The target is a SAM domain-containing protein from Pleosporales.

Target sequence: MSFRALPQSADRKTLFAKLGLNDQVHRLMLEEAARSRDRLSIDPQNLTPHAKSNARVAQPYKWDQLSEMAKYSAQKDLAKYASEYTKPYYEQGWWTNGDNEENWVARWYLWHSFRYRDNRDNRGQVCE

Starting nanobody sequence: EVQLVESGGGLVQAGGSLRLSCVASGITISGVLMAWYRQPPGNERDWVATIRGDSTRYADSVKGRFTVSRDNAKNTLYLQMNSLEPEDTATYYCWDPNNKIWGQGTLVTVSS

All structures here are computed, and each mutation's effect is judged from the predicted interface rather than measured.

The first mutant carries A35L in the binder's CDR1, where alanine only grazes the target's Pro88. The mutation is expected to hurt badly, so the starting sequence remains the working design. No reliable binding pose emerges, perhaps because leucine's branched side chain fits poorly beside Pro88.

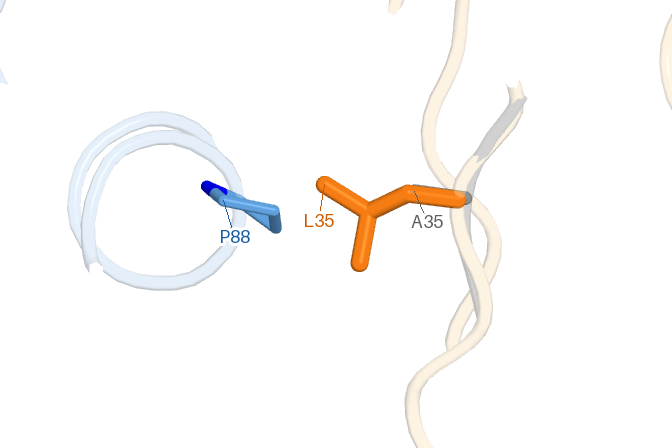
A35L is overlaid on the earlier pose near target Pro88, with the old side chain in gray, the new one in orange and the target in blue. Throughout, dashed lines are the polar contacts of just the one model drawn; the description keeps to bonds found in a majority of the models.

The next mutant pairs A35V with K100E in CDR3, replacing a lysine that rests against the target's Tyr85. Together they are expected to hurt severely. The complex cannot be modelled with confidence, leaving it unclear whether the branched valine, the reversed charge or both are responsible.

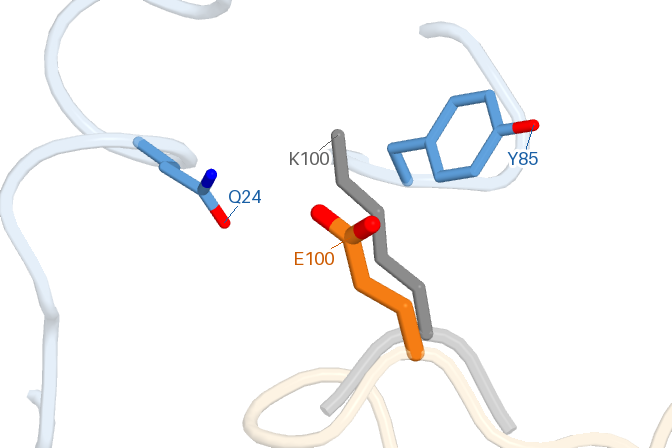
K100E is superimposed on the earlier pose beside target Gln24 and Tyr85.

L33G removes a CDR1 leucine that lies against the target's Pro88, Tyr89 and Gln92. With it, R57L replaces a CDR2 arginine that touches target Trp94, hydrogen bonds to the Glu91 backbone and forms salt bridges with Glu91 and Glu101. This pair is expected to hurt greatly. No dependable pose is found, possibly because nonpolar contact and charge pairing are lost at once.

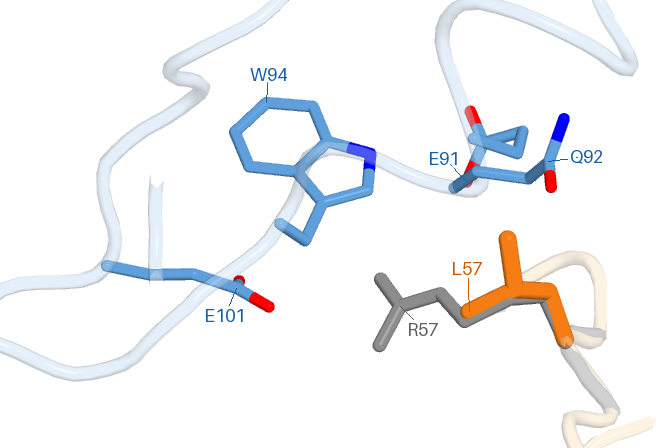
R57L is laid onto the earlier pose among target Glu91, Gln92, Trp94 and Glu101.

L33I reshapes the same leucine, while R52Q replaces a CDR2 arginine that contacts the target's Leu19 and hydrogen bonds to its Gln92 and the backbone of Ala17 and Lys18. The expectation is that they hurt considerably. Isoleucine branches closer to the backbone and glutamine has less reach than arginine, but without a trustworthy pose neither can be singled out.

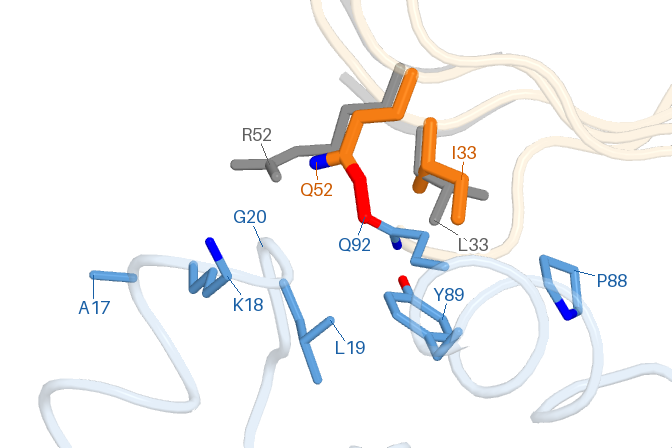
R52Q and L33I appear with target Ala17 through Gly20, Pro88, Tyr89 and Gln92.

S55R changes a CDR2 serine with no consistent target contact, and K100L changes the lysine beside target Tyr85. This mutant is expected to help and becomes the working design. Binder Arg55 reaches target Phe3 and binder Leu100 meets target Gln24, although binder Asn98 loses a hydrogen bond to target Tyr89. Leucine may suit this partly nonpolar patch better than a charged side chain, but either mutation could supply the gain.

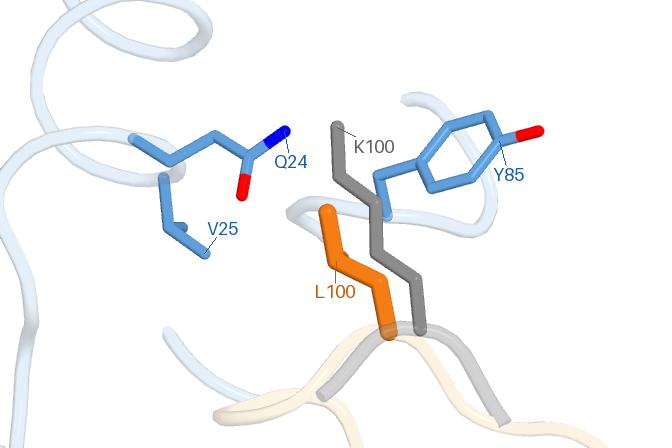
K100L is shown beside target Gln24, Val25 and Tyr85.

L33V shortens the leucine that contacts the target's Pro88, Tyr89 and Gln92. On its own, it is expected to hurt. Valine keeps Pro88 and Tyr89 but lets go of Gln92, which the binder's Arg52 now leans against. In this setting, the smaller side chain seems to cover the helix surface less well.

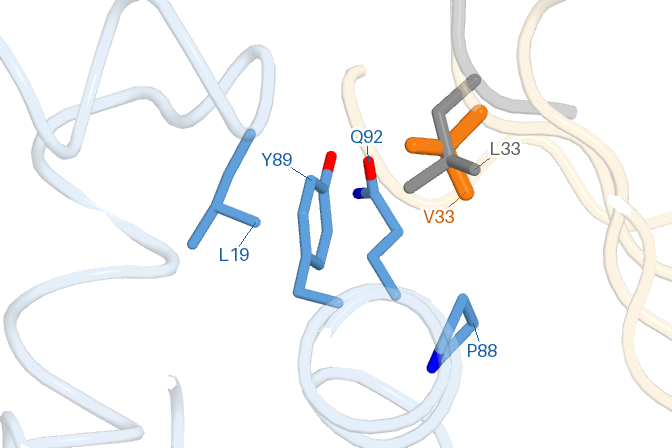
L33V is drawn with target Leu19, Pro88, Tyr89 and Gln92.

R52N replaces the arginine that touches target Leu19 and bonds to the backbone of Ala17 and Lys18. This mutation is also expected to hurt. Asparagine contacts target Gln92 and hydrogen bonds to it, which apparently does not make up for losing hold of the target backbone.

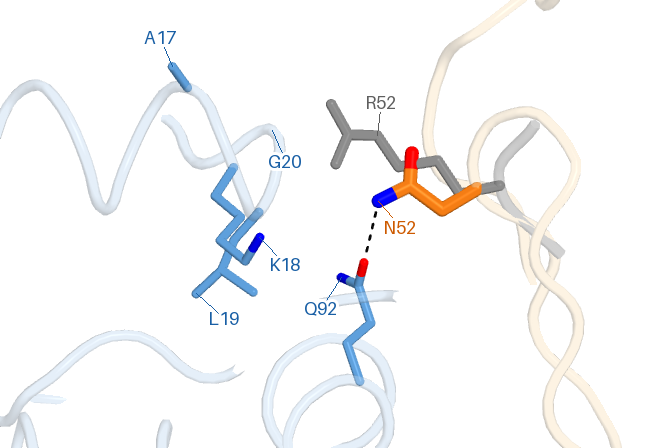
R52N is shown with target Ala17 through Gly20 and Gln92.

R52V puts valine in place of that arginine, and P97W puts tryptophan in place of a CDR3 proline lying against target Tyr89. The combination is expected to hurt a great deal. Its placement on the target is uncertain. Valine's side chain cannot hydrogen bond and tryptophan may be too bulky, so both are plausible causes.

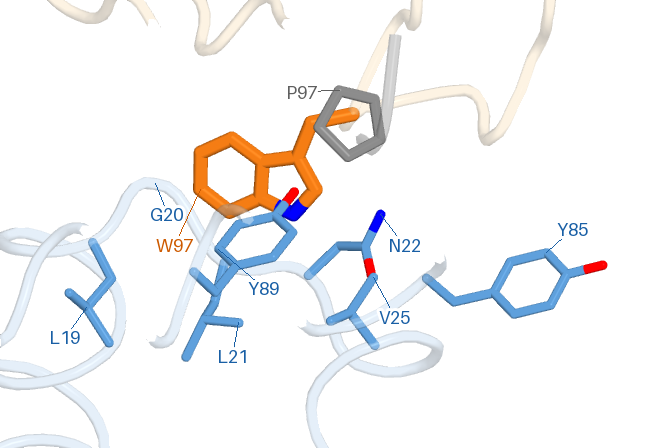
P97W is overlaid on the earlier pose near target Leu19 through Asn22, Val25, Tyr85 and Tyr89.

Within CDR1, L33S replaces the leucine against target Pro88, Tyr89 and Gln92, and A35V enlarges the alanine at the edge of Pro88. These mutations are expected to hurt sharply. Again no convincing pose appears. Serine offers little nonpolar surface and valine may fit awkwardly, but their effects cannot be separated.

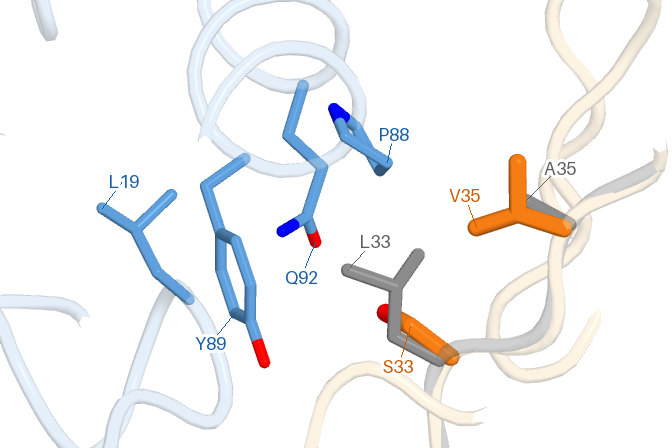
L33S and A35V are placed on the earlier pose with target Leu19, Pro88, Tyr89 and Gln92.

P97G removes the proline ring that sits against target Tyr89. It is expected to help, and it joins S55R and K100L in the working design. The glycine backbone hydrogen bonds to target Asn22 and Tyr89, binder Trp95 gains contact with target Pro88 and Tyr89, and binder Arg52 meets target Gly20. Trp95 gives up its bond to the target's Glu84 backbone, and binder Asn98 loses a backbone bond to target Tyr89. A small, flexible residue probably lets CDR3 settle and brings the tryptophan against the helix.

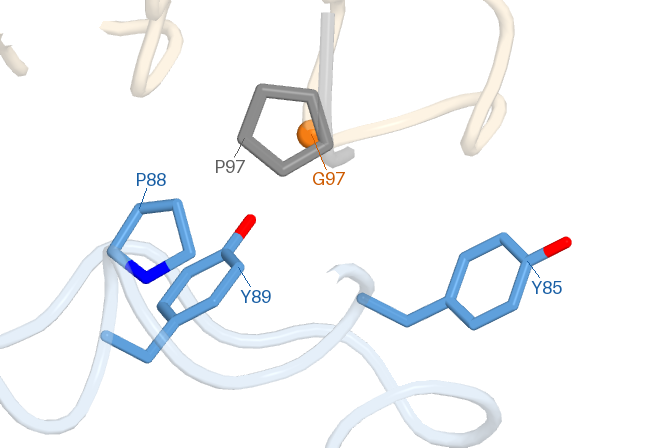
P97G appears beside target Tyr85, Pro88 and Tyr89.

L33V and R52N are now made together. The leucine contacts target Pro88, Tyr89 and Gln92, while the arginine lies along target Ala17 through Gly20. Although each was unfavorable alone, the pair is expected to help, and both enter the working design.

Val33 rests on target Gly20 and Tyr89. Asn52 engages target Gln92 as before, but now also bonds to the backbone of Lys18 and Leu19. The binder's framework Trp47 gains target Pro88, and its Arg57 trades a salt bridge with target Glu91 for a bond to the Trp94 backbone. Shortening both side chains may allow a closer approach, or Gly97 may have made that fit possible. A mutation rejected in one background can therefore be worth trying in another.

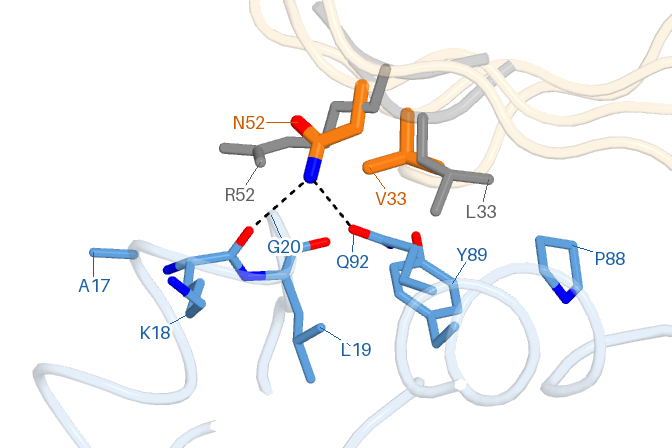
R52N and L33V are drawn among target Ala17 through Gly20, Pro88, Tyr89 and Gln92.

V33S introduces a hydroxyl where valine touches target Gly20 and Tyr89. The change is expected to hurt substantially. Serine still meets Tyr89 and adds hydrogen bonds to target Gln92 and the Leu19 backbone, while the backbone of binder Asn98 bonds to target Asn22. These bonds probably fail to repay the lost nonpolar contact and the cost of taking a hydroxyl out of water.

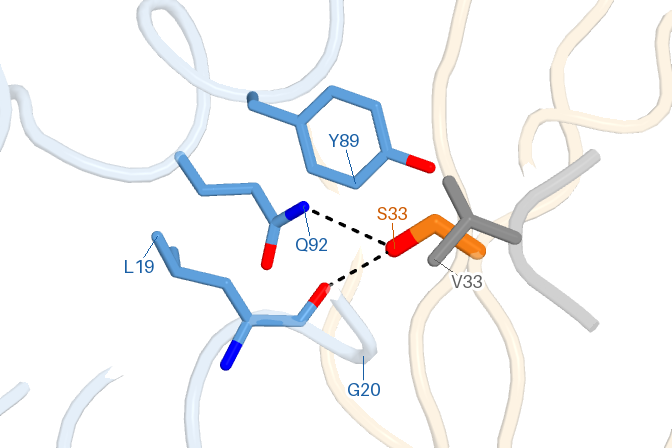
V33S is shown with target Leu19, Gly20, Tyr89 and Gln92.

N52T replaces the asparagine that links target Gln92 with the backbone of Lys18 and Leu19. Threonine is expected to hurt here. It keeps Gln92, to which binder Arg55 now also bonds, but the backbone bonds disappear and binder Trp47 leaves target Pro88. As with R52N alone, holding only Gln92 from this position appears insufficient.

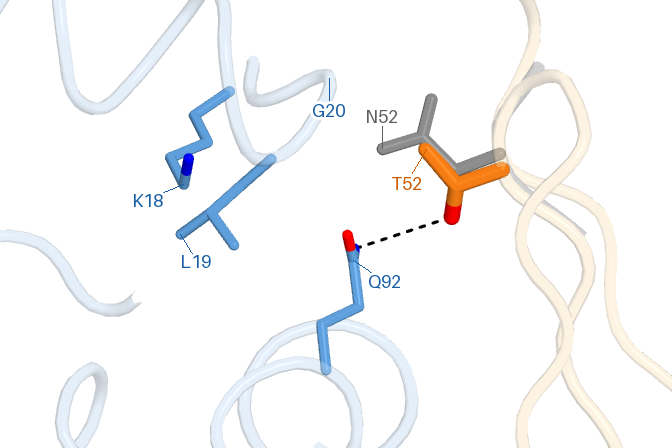
N52T appears with target Lys18, Leu19, Gly20 and Gln92.

G97L adds a side chain to the glycine whose backbone bonds to target Asn22. It is expected to hurt heavily. The prediction gives no reliable pose, but leucine plausibly crowds CDR3 or prevents a backbone shape that glycine adopts easily.

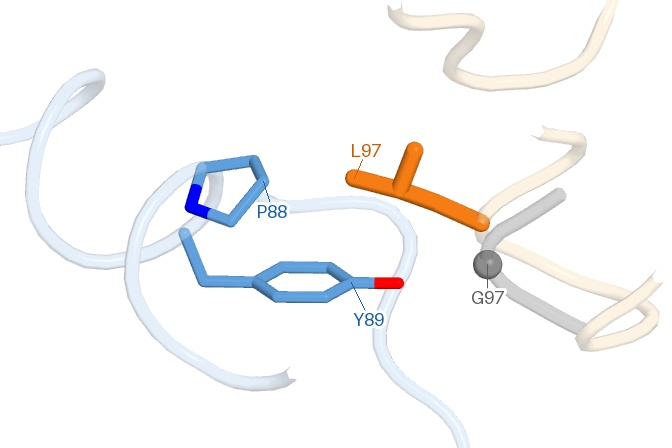
G97L is drawn beside target Pro88 and Tyr89.

A35F places an aromatic ring where alanine skims target Pro88, and N98H replaces a CDR3 asparagine that now only brushes target Asn22 and Gln24. The mutant is expected to hurt. Phe35 contacts target Pro88 and Tyr89, and His98 contacts target Asn22. However, binder Trp47 loses target Lys87, binder Thr50 loses target Pro88, and binder Asn52 loses its bond to the target's Leu19 backbone. Added bulk from either mutation may displace useful neighbors.

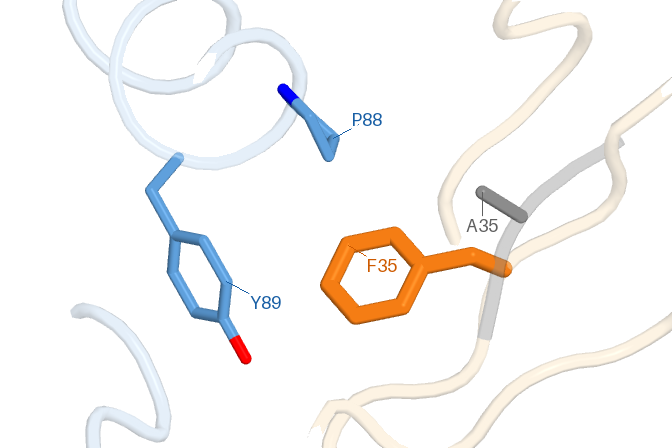
A35F is shown with target Pro88 and Tyr89.

R57K keeps the positive charge of an arginine that lies against target Glu91 and Gln92 and bonds to the backbone of Gln92 and Trp94. It is expected to make little difference, and the working design keeps arginine. Lysine retains only the contact with Gln92, and binder Trp47 loses target Pro88. The contacts do not explain why these losses cost so little.

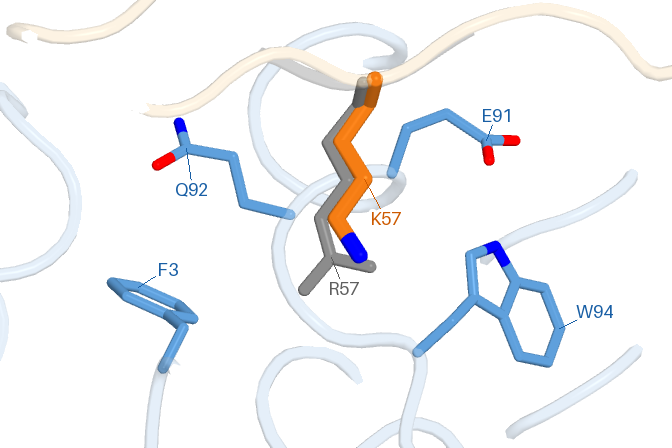
R57K appears among target Phe3, Glu91, Gln92 and Trp94.

L100V trims the leucine that now spans target Gln24, Val25 and Tyr85. Shortening it is expected to hurt. Valine reaches only Tyr85, binder Trp47 loses target Pro88, and binder Arg55 loses a bond to the target's Lys18 backbone. Leucine's length seems necessary to bridge this patch.

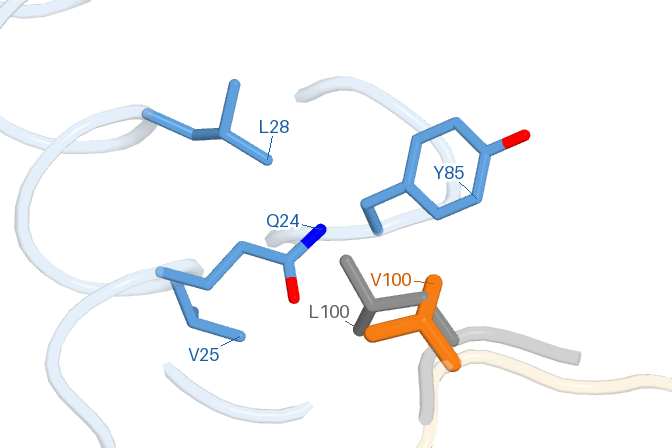
L100V is drawn with target Gln24, Val25, Leu28 and Tyr85.

R57L replaces the arginine along target Glu91, Gln92 and Trp94, while G97T replaces the glycine bonded to target Asn22. Together they are expected to hurt severely. Leu57 touches only target Gln92. Thr97 contacts target Pro88 and Tyr89 and bonds to the latter, and binder Asn98 gains bonds to target Asn22, but the binder's Trp47 and Trp95 both lose Pro88. Threonine may take space better used by Trp95, although the loss of the arginine could also contribute.

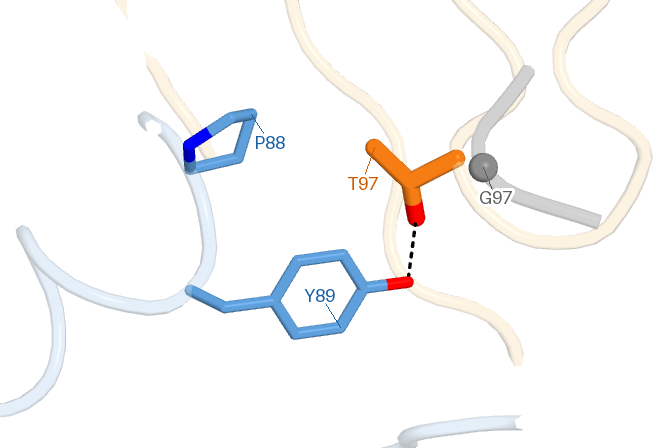
G97T is shown beside target Pro88 and Tyr89.

The best design overall carries L33V, R52N, S55R, P97G and K100L. Together these mutations are expected to help greatly relative to the starting nanobody, and the interface is predicted with confidence.

Final sequence: EVQLVESGGGLVQAGGSLRLSCVASGITISGVVMAWYRQPPGNERDWVATINGDRTRYADSVKGRFTVSRDNAKNTLYLQMNSLEPEDTATYYCWDGNNLIWGQGTLVTVSS

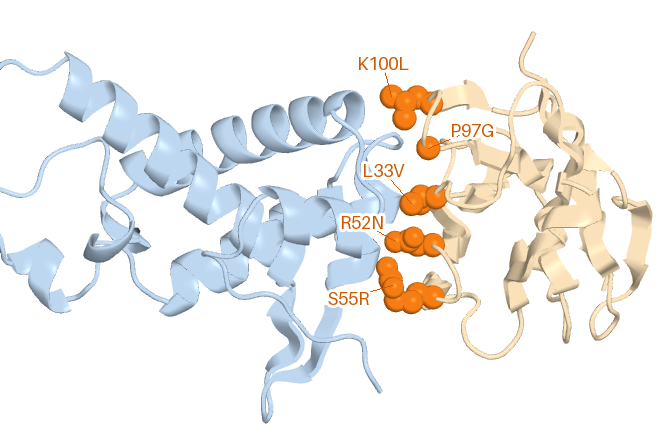
The whole final complex shows the target in pale blue and the binder in pale orange, with side chains that differ from the start as orange spheres.

The predictions favor a binder that covers the target from Glu84 to Gln92 with aromatic side chains. The binder's Trp95 lies on target Tyr85, Pro88 and Tyr89, and its Trp47 on target Lys87, Pro88 and Glu91, with binder Thr50 also touching Pro88. Framework residues surround target Glu84: Tyr37 bonds to its backbone, Trp102 rests against it and Arg45 forms a salt bridge. These positions were never mutated, so their importance is inferred from contacts alone.

Among the mutated positions, the models favor glycine at 97 and a nonpolar side chain with leucine's reach at 100. With Gly97 present, they prefer a compact, nonpolar valine at 33 paired with asparagine at 52, which bonds to both the target backbone and Gln92. Arginine at 55 reaches the target's Lys18 backbone, though its own contribution is not isolated, and position 57 accepts arginine or lysine about equally.

The predictions argue against serine at 33, residues at 52 that lose the target backbone, added bulk at 97 and a shorter side chain at 100. They also favor leaving alanine at 35, since every mutant that enlarges it fares worse. On this surface, a new contact is not expected to help when it comes at the cost of the close fit around Pro88 and Tyr89.